# Fitting a nanobody to the sheet of worm profilin

The surface this nanobody covers is a stretch of beta sheet, with its adjoining loops and flanking helices, on profilin-1 (pfn-1), an actin-binding protein from *Caenorhabditis elegans*.

Target sequence: MSGWNAYIDTMTAAAPSIKRCAIVGAADGSVWARTEADNVFKASEEELKTFVALFNDVTQVPAKGADIEGVHYVVPRTEESLIFGKKENTGFFAVKTKSAVLIAVYEGPNEVAAQVRKAVESMQTYLNNAGY

Starting nanobody: EVQLVESGGGLVQPGGSLTLSCAASGFTFDDYALAWYRQAPGKKRELVAGISSGGSTVYMDSVKGRFTISRDNAKNSVYLQMNSLRAEDTAVYYCAAPVPPPYGYGFDYWGQGTLVTVSS

Every structure and binding outcome here is a computer prediction, with nothing measured at the bench. Each mutant is made from the baseline, the best design so far, and all swaps are in the nanobody. Numbering runs sequentially along each chain and follows no antibody scheme.

## 1. S56N and V99L

S56 sits in CDR2 and V99 in CDR3, two of the nanobody's three binding loops. The starting design has no reliable placement on profilin, so neither has contacts to describe. In this model, the pair appears to leave the nanobody no better or worse at binding. Its placement is still uncertain, and the swaps are dropped.

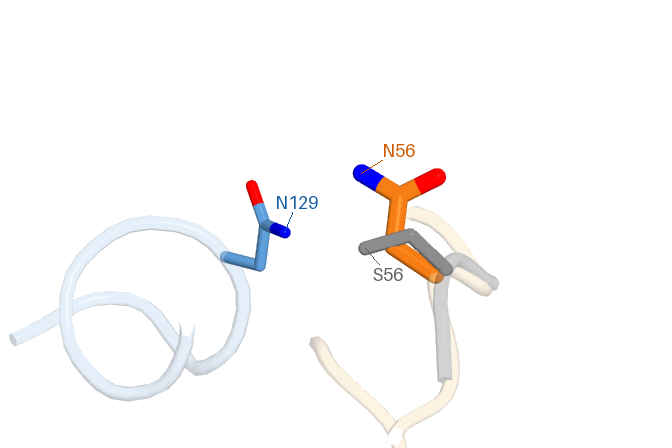
S56N near target N129, with the old binder laid onto the new pose, the old side chain gray, the new one orange and the target blue. Dashes in these pictures mark polar contacts in a single prediction; the text goes by what most predictions agree on, which may be fewer bonds.

## 2. D31N, V99K and Y103E

These swaps remove a charge from CDR1 and add opposite charges to CDR3, again at positions without defined contacts. According to the prediction, this mutant binds better than the baseline, and it takes over.

K99 and E103 both hydrogen-bond to target R77 through their backbones, while N31 grazes target P62 and P76. An acidic side chain may suit the arginine's surroundings, but no single swap can take the credit.

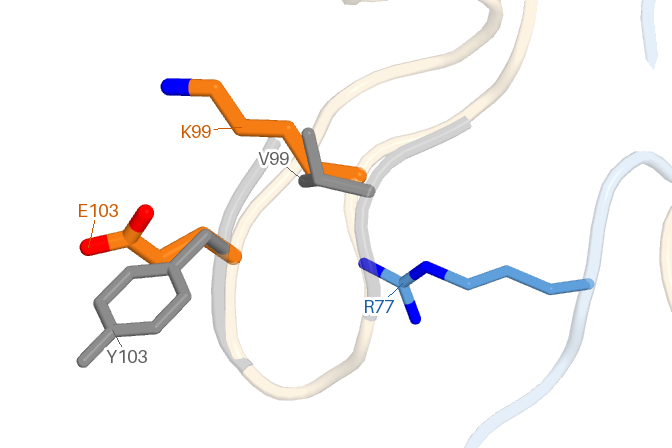
Y103E and V99K beside target R77.

## 3. N31D, S56D and P102Y

In the baseline, N31 brushes target P62 and P76, S56 skims target A63, K64 and H72, and the backbone of CDR3's P102 hydrogen-bonds to target R117. Versus the baseline, this mutant is predicted to bind worse and is discarded.

It no longer docks convincingly. Proline restricts the backbone, so losing P102 may loosen CDR3, although the aspartates could also contribute.

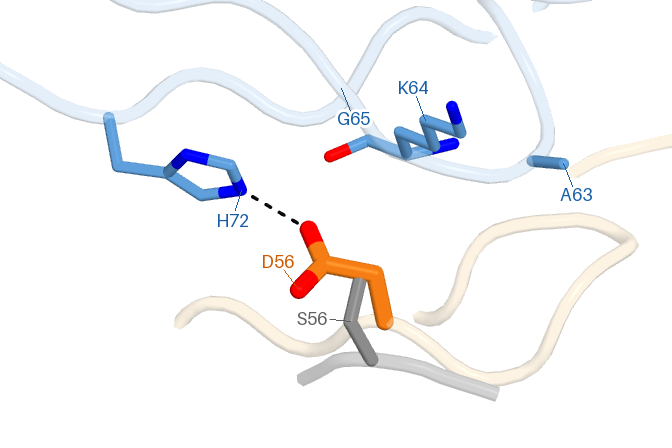
S56D with target A63, K64, G65 and H72.

## 4. N31D, A33P and S56D

The same two lightly engaged positions change alongside CDR1's A33, which rests on target P76 and shares a backbone-to-backbone hydrogen bond with it. In this model, the trio appears to weaken binding, so the baseline stays.

No dependable pose emerges. Proline has no amide hydrogen to donate and could disrupt that backbone pairing, but A33P is not tested alone.

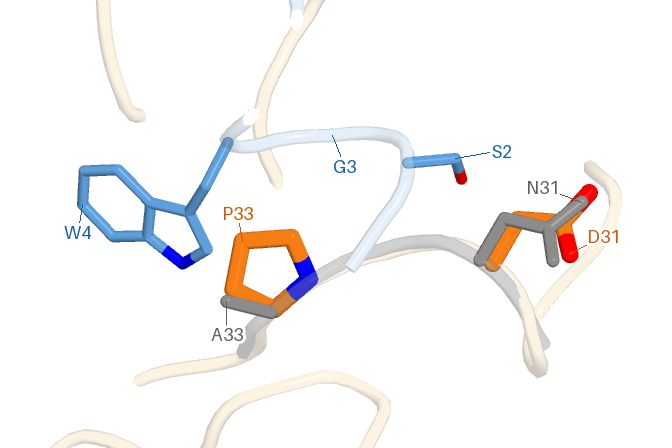
A33P and N31D near target S2, G3 and W4, with the old binder laid onto the new pose.

## 5. G50Y, V58Y and P98Y

In CDR2, G50 just reaches target V74 and V58 sits against it. CDR3's P98 lies on target P76 and R77. The prediction has this mutant binding worse than the baseline, and it is set aside.

Its position on profilin becomes uncertain. Three aromatic rings may be too much bulk for sites that held much smaller residues.

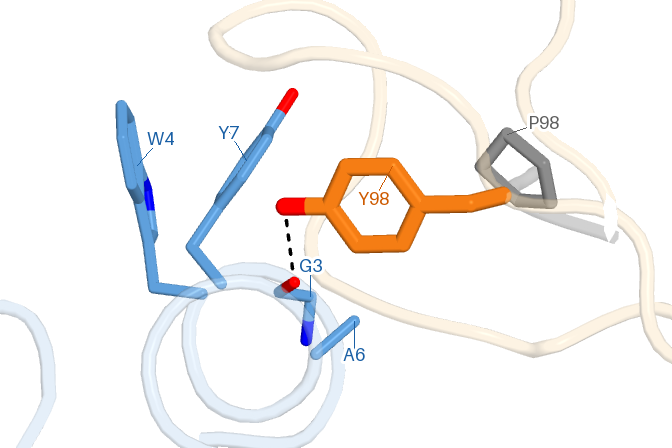
P98Y near target G3, W4, A6 and Y7, with the old binder laid onto the new pose.

## 6. N31D, S56D and P101W

N31 and S56 make only glancing contacts, whereas CDR3's P101 nestles against target R77 and E79. Compared with the baseline, the mutant is expected to bind worse and is not kept.

Again there is no trustworthy pose to inspect. Trading a compact, rigid proline for tryptophan could both reshape the loop and crowd the interface.

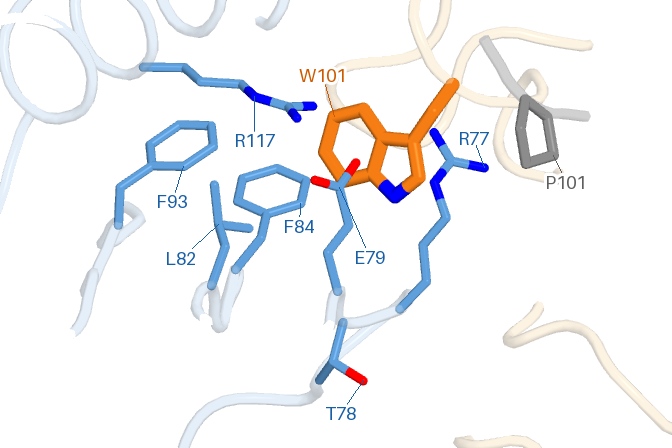
P101W with target R77, T78, E79, L82, F84, F93 and R117, the old binder laid onto the new pose.

## 7. K99S

K99 hydrogen-bonds to target R77 through its backbone. In this model, K99S appears to leave binding no better or worse, so lysine stays.

Serine makes the same bond. This lone swap suggests that lysine's length and positive charge add little here.

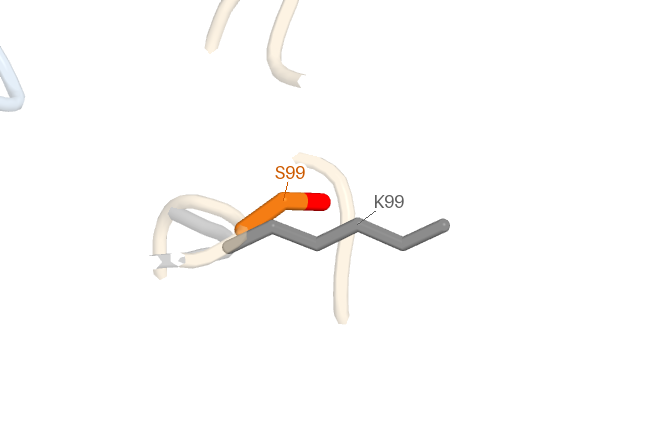
K99S, with no target residue close enough to draw.

## 8. N31D, S52G, S56D, P100E and Y109S

CDR2's S52 rests on target A63 and hydrogen-bonds to its backbone. N31 and S56 touch profilin lightly, while in CDR3, P100 grazes target R77 and Y109 has no steady contact. According to the prediction, this mutant binds far better and becomes the baseline.

D56 now lies against target K64 and H72, hydrogen-bonding to the histidine. G52 gives up serine's bond and skims target P62 and V74. D31 and E100 make only faint contact, and S109 nothing lasting. Elsewhere, nanobody L47, S53 and V58 gain packing against target K86, P62 and H72, respectively.

Glycine may let CDR2 settle closer, with aspartate suiting the nearby lysine, though neither swap is isolated. Since N31D and S56D are accommodated here, P102Y, A33P and P101W become the likelier culprits in mutants 3, 4 and 6.

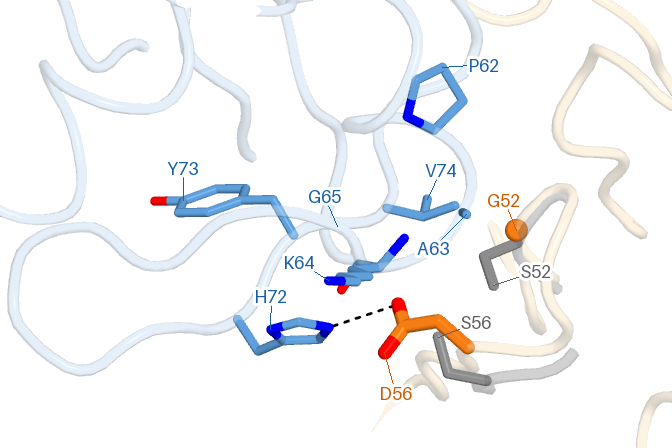
S56D and S52G with target P62, A63, K64, G65, H72, Y73 and V74.

## 9. D30N and D31T

In CDR1, D30 has no stable partner and D31 just reaches target P62. Versus the baseline, the mutant is predicted to bind about equally well and is not adopted.

N30 remains unengaged, and T31 brushes target P62 and P76. Nanobody D108 gains a hydrogen bond to target N110, while nanobody D61 loses its salt bridge to target K87. These peripheral CDR1 charges seem dispensable.

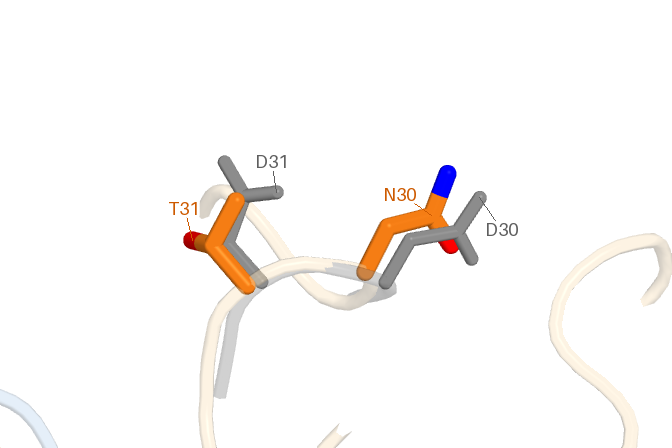
D31T and D30N, with no target residue close enough to draw.

## 10. L34M and G54A

CDR1's L34 makes no lasting contact, and CDR2's G54 skims target P62 and A63. In this model, the swaps appear to leave binding about the same, and the baseline holds.

A54 rests on target A63, while M34 stays unengaged. Nanobody V58 picks up target K87, nanobody S53 loses its packing on target P62, and nanobody Y105 shifts from target R117 to F93 and N110. The gains and losses may cancel.

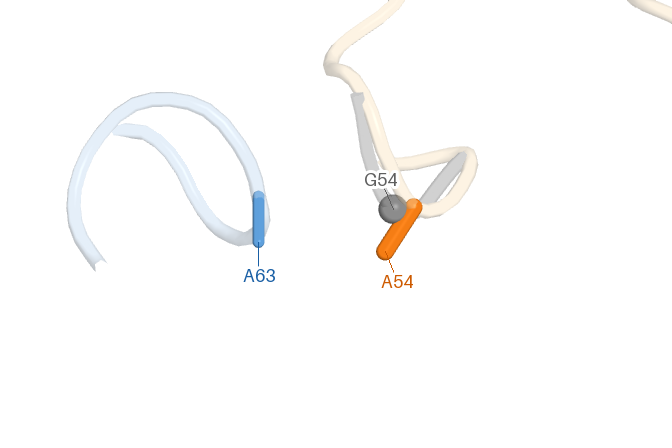
G54A beside target A63.

## 11. E103Y and G106V

In CDR3, E103's backbone hydrogen-bonds to target R77, and G106 lightly touches target P76, F84 and K86. According to the prediction, this mutant binds far worse than the baseline and is rejected.

Y103 loses the bond and only grazes target R77 and R117. V106 presses against target F84 and N110, and nanobody V58 and Y105 gain contacts. However, nanobody L47, S53 and P101 lose packing against target K87, P62 and E79, respectively. Removing the acid or adding bulk at the glycine may displace CDR3, at a cost the new contacts cannot repay.

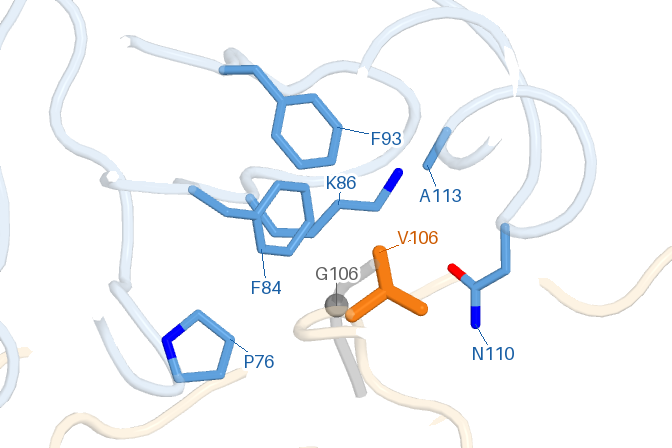
G106V with target P76, F84, K86, F93, N110 and A113.

## 12. L34M, G55D and V58I

L34 has no steady contact. In CDR2, G55 brushes target A63, and V58 lies across target H72, Y73 and V74. Versus the baseline, the mutant is predicted to bind slightly better, and all three swaps are carried forward.

I58 sits against target V74 and K87, D55 still only brushes target A63, and M34 remains unengaged. Isoleucine's extra carbon may help it reach the lysine, but the contacts do not clearly explain the gain. Nanobody D108 bonds to target N110 and nanobody D61 loses its salt bridge, an exchange that came without improvement in mutant 9.

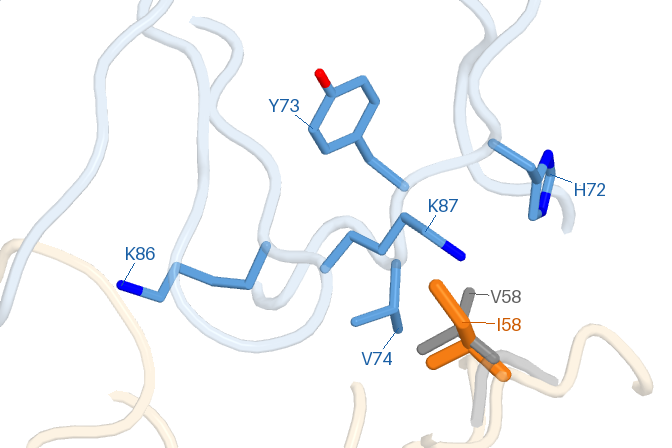
V58I with target H72, Y73, V74, K86 and K87.

## 13. D31I and S53T

D31 grazes target P62. CDR2's S53 rests on that proline, pairs with it backbone to backbone, and hydrogen-bonds to the backbone of target A63. In this model, the swaps appear to make binding no better or worse, and neither is kept.

I31 has no steady contact, while T53 preserves serine's interactions, probably because it also carries a hydroxyl.

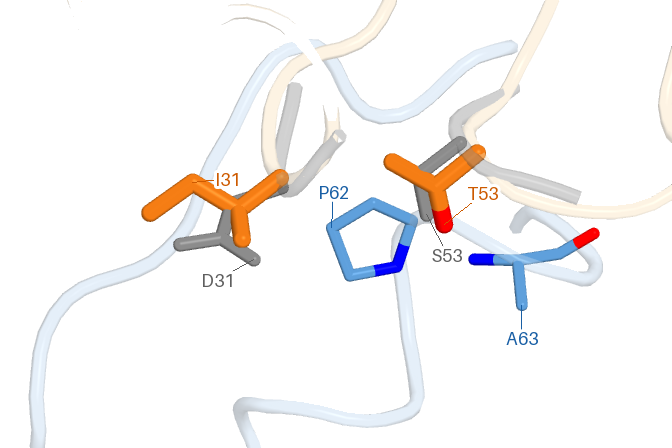
S53T and D31I with target P62 and A63.

## 14. S109Y

This swap restores the original tyrosine at a CDR3 position where serine has no stable partner. According to the prediction, the mutant binds much like the baseline, so serine stays.

Tyrosine finds no partner either, suggesting that Y109S contributes little to mutant 8's gain.

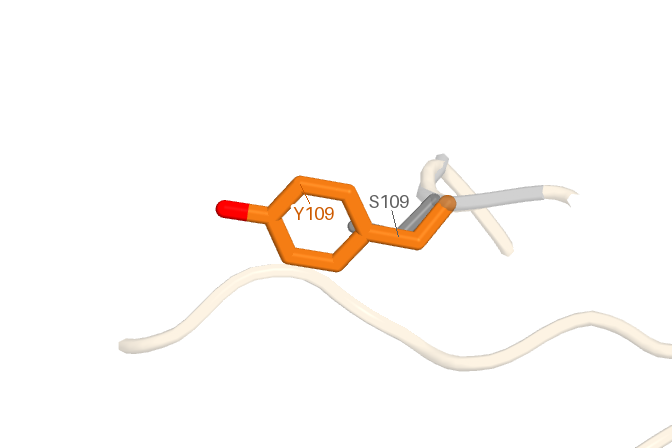
S109Y, with no target residue close enough to draw.

## 15. S53T

Here S53, which hydrogen-bonds to target P62 and A63, changes alone. Versus the baseline, S53T is expected to bind about equally well and is not adopted.

T53 keeps the same contacts. Nanobody D55 gains a salt bridge to target K64, and nanobody D56 a backbone pairing with target A63. The contacts do not explain why these additions bring no clear benefit.

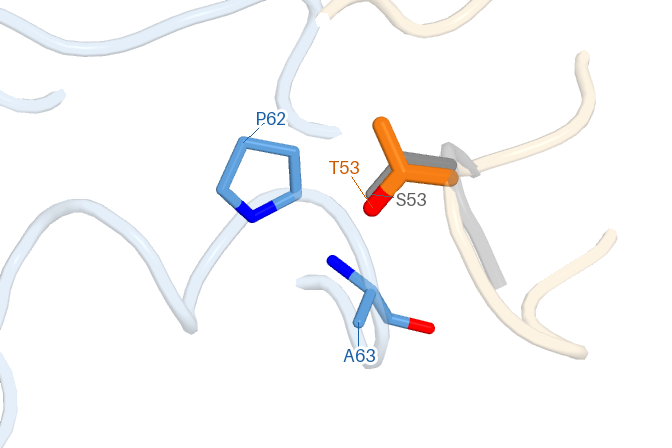
S53T with target P62 and A63.

## What this profilin surface wants

The best design is mutant 12, predicted to bind far better than the start and with a confidently modelled interface. It carries L34M, S52G, G55D, S56D, V58I, V99K, P100E, Y103E and Y109S.

Final nanobody: EVQLVESGGGLVQPGGSLTLSCAASGFTFDDYAMAWYRQAPGKKRELVAGIGSGDDTIYMDSVKGRFTISRDNAKNSVYLQMNSLRAEDTAVYYCAAPKEPPEGYGFDSWGQGTLVTVSS

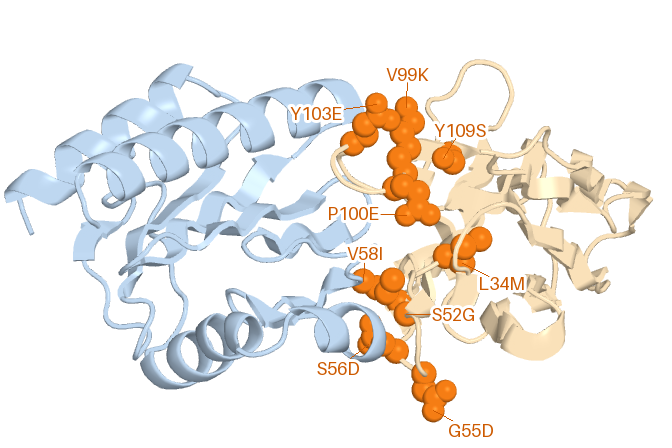
The final complex, with the target pale blue, the binder pale orange and side chains that differ from the start as orange spheres.

The predictions favor a binder whose backbone fits around target P76, R77 and R117. Nanobody A33 pairs with target P76, the backbones of K99 and E103 bond to target R77, and those of P102 and G104 to target R117. The preferred designs have alanine at 33, prolines at 98, 101 and 102, glutamate at 103 and glycine at 106. Nanobody aromatics complete the fit: Y32 on target R77, Y105 on the target helix bearing A113, A114 and R117, and F107 on target V74, P76 and K86.

In CDR2, the favored combination is glycine at 52, serine or threonine at 53, aspartate at 56 facing target K64 and H72, and a branched hydrophobic residue at 58 over target V74. Framework residues L47 and M60 extend the interface to target E88. Nanobody positions 30, 31, 34 and 109 appear tolerant, and 99 accepts lysine or serine.

The predictions argue against proline at 33, large aromatics at 50, 58, 98, 101 or 102, and tyrosine at 103 together with valine at 106. Each warning comes from grouped swaps, so the safest reading is to preserve the loop shapes that let the nanobody's backbone reach profilin.